A minibinder against Gloeobacter signal peptidase I

A valine on a β-strand, hydrophobic but flanked by charged neighbours, marked the site studied here on signal peptidase I from Gloeobacter. The binder was a helical protein of 89 residues. All structures and effects on binding described below were computed, and none was measured.

Target sequence: MGRMQRFVLCGFALGLVGCALQTDIRLRKMPDSGMEPTIRAQEVVRENFDALEKRPPGRFDLVVVKDPDKPDETTIRRVIALPGELVQVSAYRASVGGRSLDEPFISTQPATEDGAPRPKAEFGPLTVPADEYFVLGDNRAAASDNRRWKRSSVPVKDILAVVER

Starting binder: MKTEKEKLSEMIDSLEELNRLYKTDREEFEEEFNRRLDRYMSVLVDVFGEEDAEQLYNFMKSDVKSGNFDADSYLDLLKEILKEKKEEQ

Computed backbone of the complex, before any changes:
Amino acid sequence: MGRMQRFVLCGFALGLVGCALQTDIRLRKMPDSGMEPTIRAQEVVRENFDALEKRPPGRFDLVVVKDPDKPDETTIRRVIALPGELVQVSAYRASVGGRSLDEPFISTQPATEDGAPRPKAEFGPLTVPADEYFVLGDNRAAASDNRRWKRSSVPVKDILAVVER
Amino acid sequence: MKTEKEKLSEMIDSLEELNRLYKTDREEFEEEFNRRLDRYMSVLVDVFGEEDAEQLYNFMKSDVKSGNFDADSYLDLLKEILKEKKEEQ
């Protein structure tokens, strides 16, 4: 909230050079376990809200996304498929265009026992709509993501930042 | 002996002072930041544990070195954590 306001005000104020010297980086705690083991629950993460003004989301980016199922909340997931790509998940592992992705960052351990809905081990096939992205958590057996959310892909306007490691 | 909340509050006040210095004198800011850094690291370890504290330290050090330091992002995080700790009582 405050970082975006500062950047926007700077962009409308005199002296655009000053705006170019300041980035909208925000620090916060990871709100869930959906990116374990890559990001631990409660781990402090660095969110760059300027990164996507320079380039679109790329494959395997860690992105801050609006949660389609929880208004006013955001979470962090990994971009798996880009606009127009055919994505499928089998045994918690993703394939794009019929080719398995190299996903050394994931966990497929089915450890959650507390009554939360388990994400599907199988999903798709889905052709990702134009200007949308398919995202998954690295914690494949526990994350709530496009396999379970109301939306099976995320519009680019709902991808707010890139997580820096 | 100071509590974790008291140490965190003191670090927040110290960073606010440095943030004002950053806006007026970059050379003096860098000297003061480096002078205070060991104490900041001690507080960060107490609050976040060694791994997360080291990550935050490396972020701050890199930002200062590159001239892209934004104290407000660190202050916002630390103030939220202090608020959470006070509410647990």

That valine was the target's Val44. In the starting model, binder residues Phe48, Leu56 and Leu77 rested against it, while Tyr74 and Leu77 covered target Leu27. Binder Phe59 lay against target Arg46, and binder Ile81 against target Lys29. Acidic binder residues formed salt bridges to the target's Arg6, Lys29, Arg40 and Arg46.

Design 1. The substitutions A53Y and D63E, both in helix 3, were predicted to weaken binding and were dropped. Binder Ala53 had made no lasting target contact, whereas Asp63 had formed a salt bridge with target Arg46. The variant could not be placed reliably on the target. Either the bulky tyrosine or the longer acid might have been responsible.

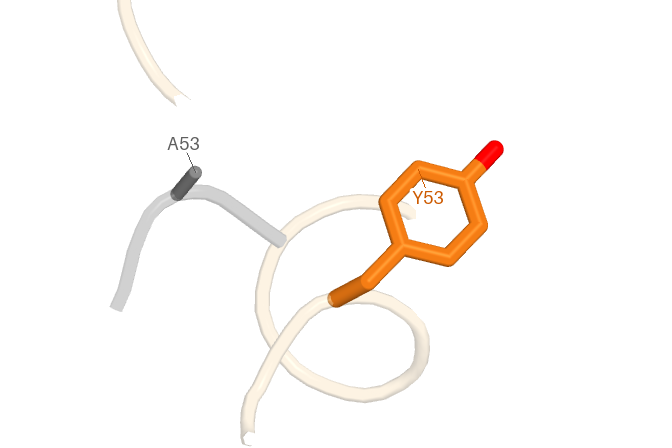
A53Y is overlaid on the earlier pose, with the old side chain gray and the new one orange; target residues, blue in close-ups, are too distant to appear here. Throughout, dashed lines are the polar contacts of just the one model drawn; the discussion ignores those that don't recur across predictions.

Design 2. R35E, in helix 2, left predicted affinity about the same and was not kept. Neither arginine nor glutamate held a contact with the target, which probably explained why reversing the charge mattered so little.

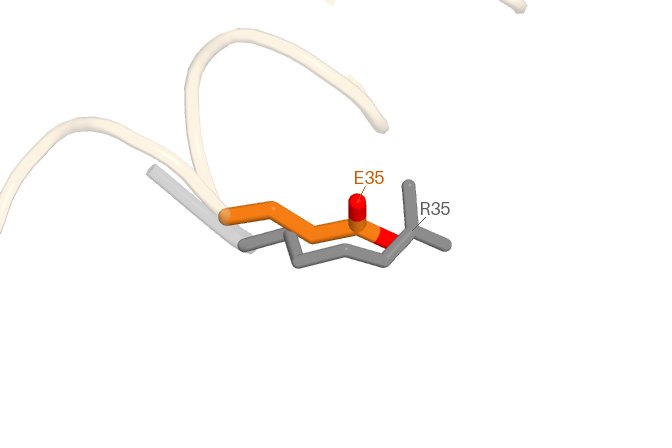
R35E is shown with no target residue near enough to draw.

Design 3. With F59Q in helix 3 and L77D in helix 4, predicted affinity decreased, and the pair was discarded. Binder Phe59 had leaned on target Arg46, and Leu77 on target Leu27 and Val44. No trustworthy pose emerged afterwards. Burying a carboxylate against hydrophobic side chains is generally costly, but this design did not separate the two substitutions.

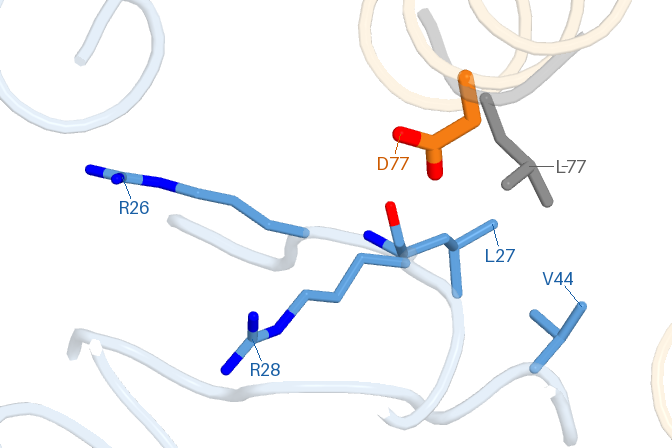
L77D is overlaid on the earlier pose beside target Arg26, Leu27, Arg28 and Val44.

Design 4. F59N alone made little difference to predicted binding and was not retained. The binder, however, took a different pose. Where its phenylalanine had met target Arg46, the asparagine lay against target Arg99 and made backbone hydrogen bonds with that residue and target Gly97. The similar result therefore did not show that asparagine suited the original site.

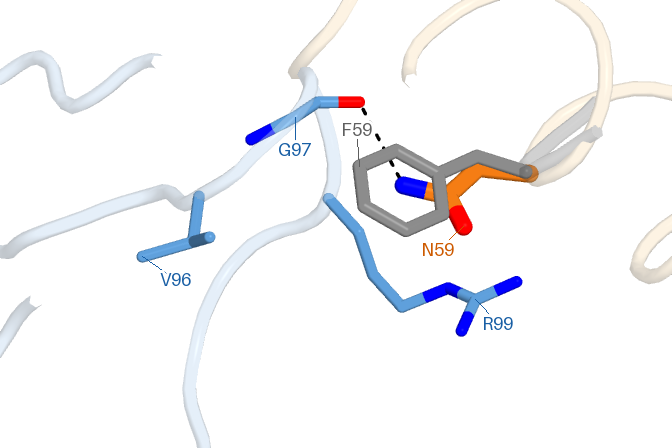
F59N appears with target Val96, Gly97 and Arg99, the old binder superimposed on the new pose.

Design 5. Combining Q55R in helix 3 with Y74L in helix 4 gave a design that was inferior by the score, so neither was kept. Binder Gln55 had only grazed target Glu43 and Val44, while Tyr74 had covered target Leu27. The new complex was too uncertain to interpret. Losing the aromatic ring or adding a positive charge near a basic surface could each have contributed.

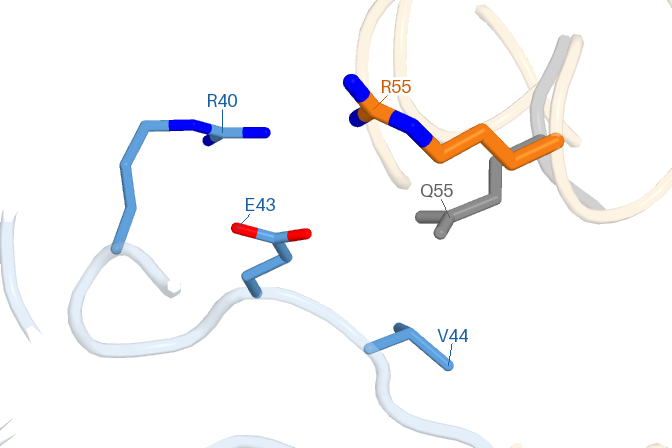
Q55R is overlaid on the earlier pose near target Arg40, Glu43 and Val44.

Design 6. After D72S, in helix 4, predicted affinity was essentially unchanged, and the starting binder remained the best design so far. Binder Asp72 had only brushed target Arg6, and serine made no persistent contact, although neighbouring Ser73 now met target Arg26. The acid at position 72 appeared dispensable.

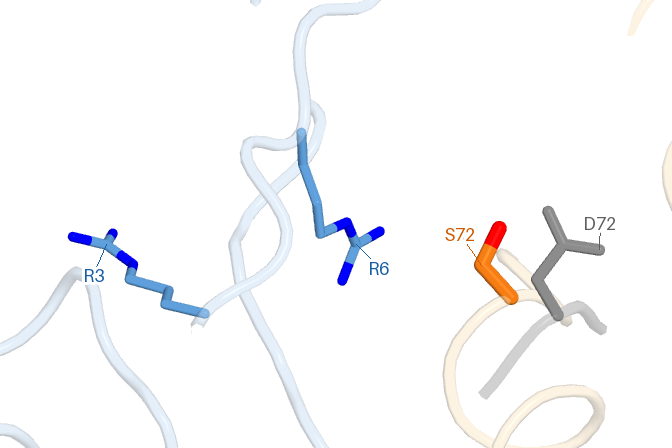
D72S is shown with target Arg3 and Arg6.

Design 7. Predicted binding was weaker with L77Q alone, which was set aside. Binder Leu77 had spanned target Leu27 and Val44, and with glutamine there the binder had no dependable placement. This single substitution suggested that even an uncharged polar group was a poor match for the hydrophobic patch.

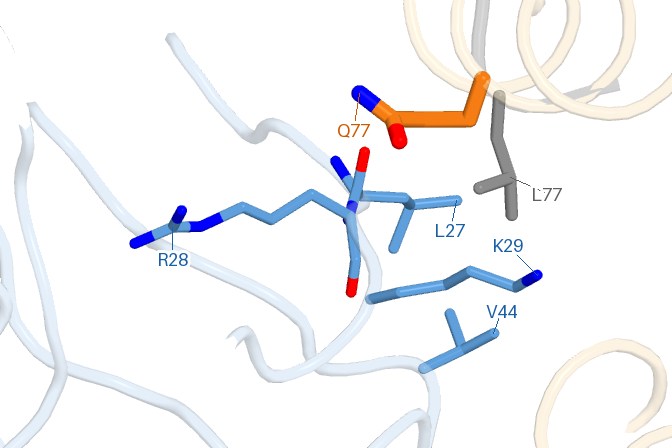
L77Q is overlaid on the earlier pose among target Leu27, Arg28, Lys29 and Val44.

Design 8. D63E together with A71G, in helix 4, was predicted to weaken binding, and both were dropped. Binder Asp63 had paired with target Arg46, Ala71 had no regular partner on the target, and the variant's pose was unresolved. D63E had now appeared in two inferior designs, hinting that the acid's length mattered, although glycine could also have destabilized the helix.

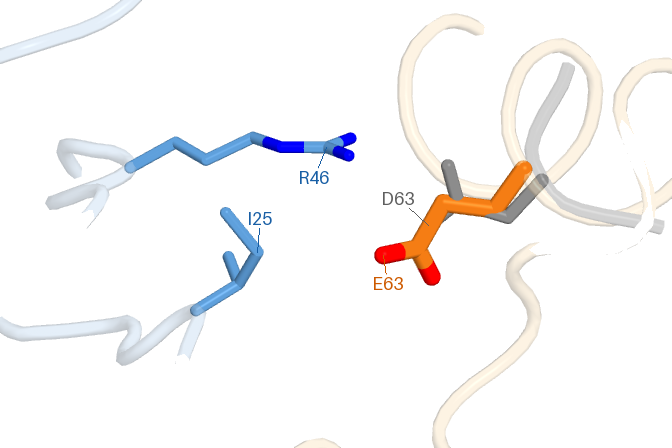
D63E is overlaid on the earlier pose with target Ile25 and Arg46.

Design 9. With S73P, predicted affinity increased, and this became the best design so far. Binder Ser73 had only skimmed target Ile25 and Leu27, whereas proline settled against both. Binder Tyr74 also gained a hydrogen bond to target Arg46. Proline often disrupts helices but is tolerated in their first turn, and here, near the start of helix 4, its ring plausibly supplied useful nonpolar surface.

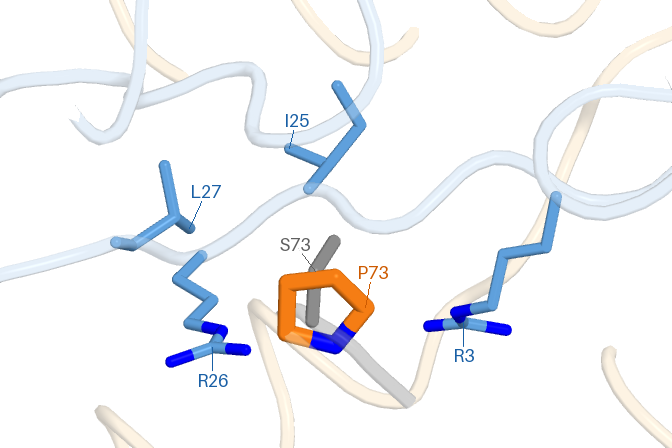
S73P is shown with target Arg3, Ile25, Arg26 and Leu27.

Design 10. D63G and L77I together made predicted binding much weaker and were not carried forward. Glycine removed the binder carboxylate that had paired with target Arg46, while isoleucine reshaped the side chain that had met target Leu27 and Val44. No credible pose remained to inspect. The lost salt bridge, a more flexible helix or the altered branching could each have played a part.

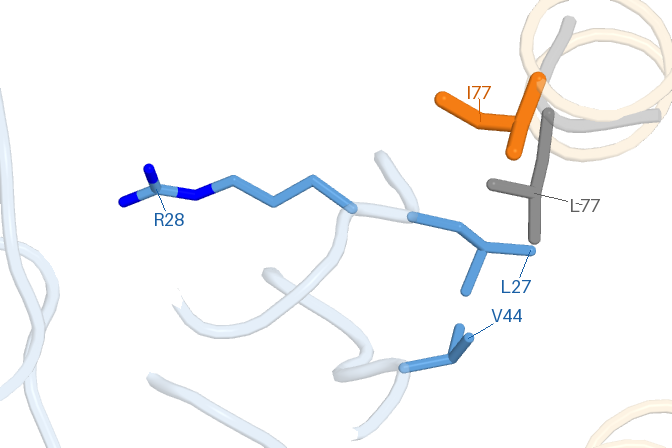
L77I is overlaid on the earlier pose beside target Leu27, Arg28 and Val44.

Design 11. N19Q in helix 1 and D52N in helix 3 were predicted to strengthen binding greatly, and both joined S73P in the best design so far. Binder position 19 held no target contact before or after. Binder Asp52 had formed a salt bridge with target Arg40, but in the starting model it also sat near the like charge of target Glu43. Asn52 instead hydrogen-bonded to the backbone of target Gln42 and Val44 and nestled against Glu43 and Val44. Meanwhile, binder Phe48 shifted from target Val44 to Lys29, and binder Tyr74 lost its hydrogen bond to target Arg46. An amide can donate hydrogen bonds where a carboxylate cannot, making D52N the likelier cause, though it was not tested alone.

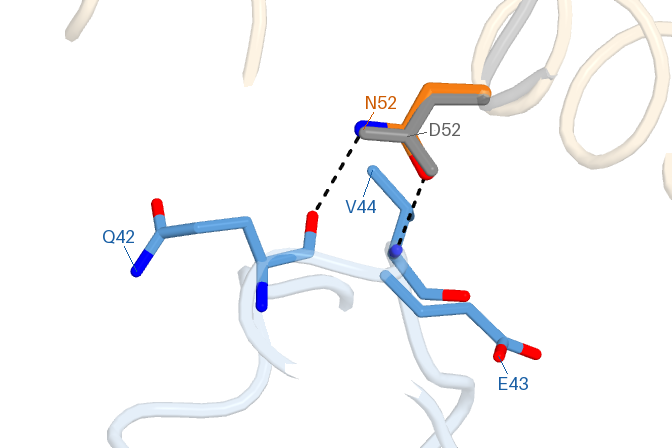
D52N appears with target Gln42, Glu43 and Val44, the old binder superimposed on the new pose.

Design 12. F59W was superior by the score and was carried forward. Binder Phe59 had by then been touching target Leu27 and Arg46. Tryptophan kept those partners and also reached target Val44 and Val45, so its larger ring probably covered the strand surface more fully. Binder Gln55 traded a hydrogen bond to target Glu43 for contact with Val44, and binder Phe48 left target Lys29.

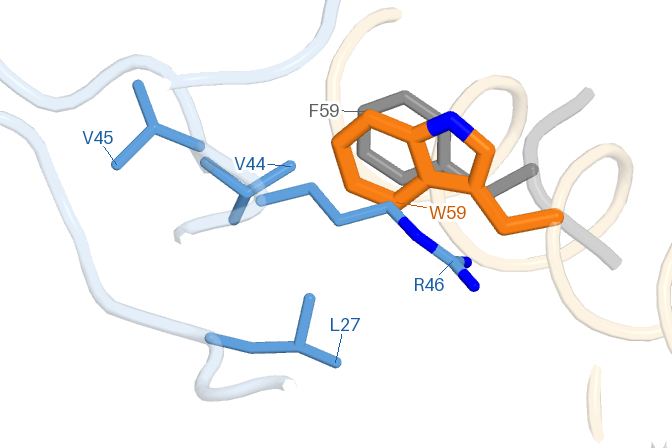
F59W is shown with target Leu27, Val44, Val45 and Arg46.

Design 13. K5I, in helix 1, had no appreciable effect on predicted binding and was left out. Neither side chain engaged the target, consistent with a position outside the interface.

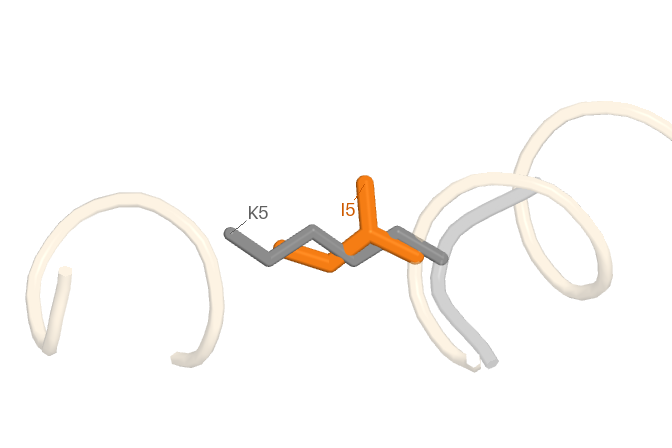
K5I is shown with no target residue within drawing distance.

Design 14. When W59F and P73S restored two starting residues, predicted affinity decreased sharply, so tryptophan and proline stayed. Binder Phe59 no longer reached target Val44 or Val45, and Ser73 kept target Leu27 but lost Ile25. Binder Phe48 and Gln55 returned to their previous contacts. The loss could not be apportioned, but it agreed with the separate gains in designs 9 and 12.

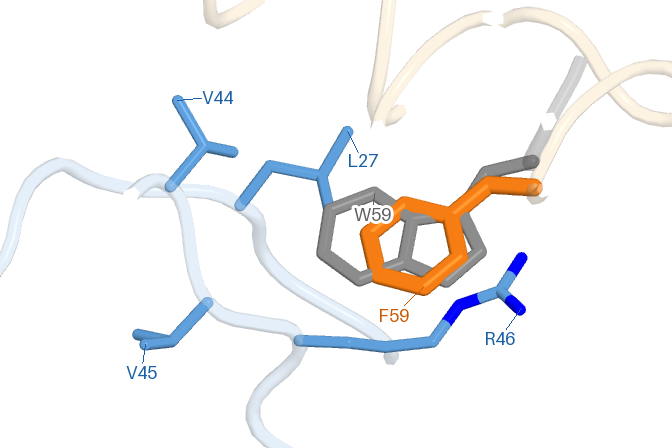
W59F is shown with target Leu27, Val44, Val45 and Arg46.

Design 15. N52L was far inferior by the score, and asparagine was retained. Leucine still touched target Val44 but gave up the contact with Glu43 and the hydrogen bonds to the backbone of Gln42 and Val44. Binder Leu77 gained contact with target Val44 as binder Gln55 lost it. Since leucine and asparagine are broadly similar in shape, the result pointed to hydrogen bonding as this position's main contribution.

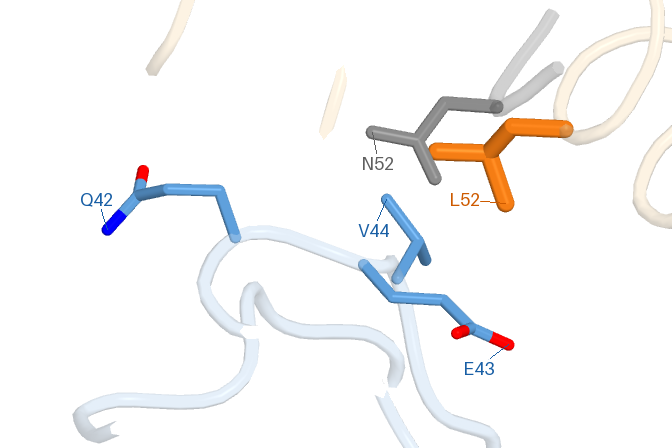
N52L is shown with target Gln42, Glu43 and Val44.

The best design overall was design 12, carrying N19Q, D52N, F59W and S73P. Its predicted binding was much stronger than that of the starting binder, and its interface was modelled with confidence.

Final binder: MKTEKEKLSEMIDSLEELQRLYKTDREEFEEEFNRRLDRYMSVLVDVFGEENAEQLYNWMKSDVKSGNFDADPYLDLLKEILKEKKEEQ

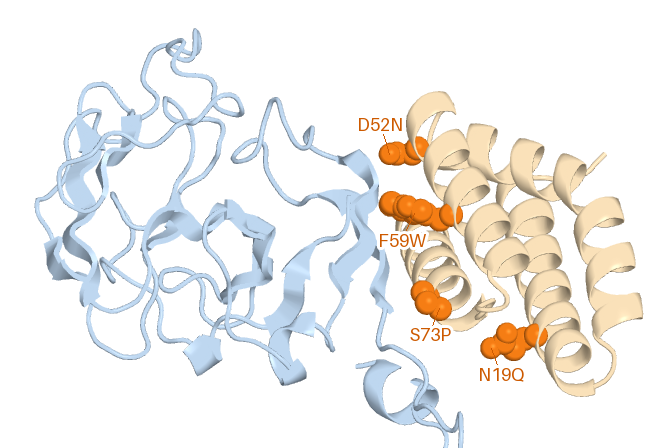
The final complex is shown with the target pale blue, the binder pale orange and the side chains that differ from the start as orange spheres.

Against this target, the predictions favored hydrophobic coverage of the strands combined with hydrogen bonds to their backbone. The clearest preferences in the binder were asparagine at 52 for the backbone of target Gln42 and Val44, tryptophan at 59 across target Leu27 and Val44 to Arg46, proline at 73 against target Ile25 and Leu27, and leucine at 77 beside target Leu27. Binder Gln55, Leu56 and Tyr74 completed the packing, while Glu51, Asp63 and Asp70 met target Arg40, Arg46 and Gln22 respectively, though none of these was varied alone. The predictions argued against leucine, and probably an acid, at 52, against a polar side chain at 77, and against returning to phenylalanine at 59 and serine at 73. Less certainly, they also favored leaving the binder's Asp63 in place.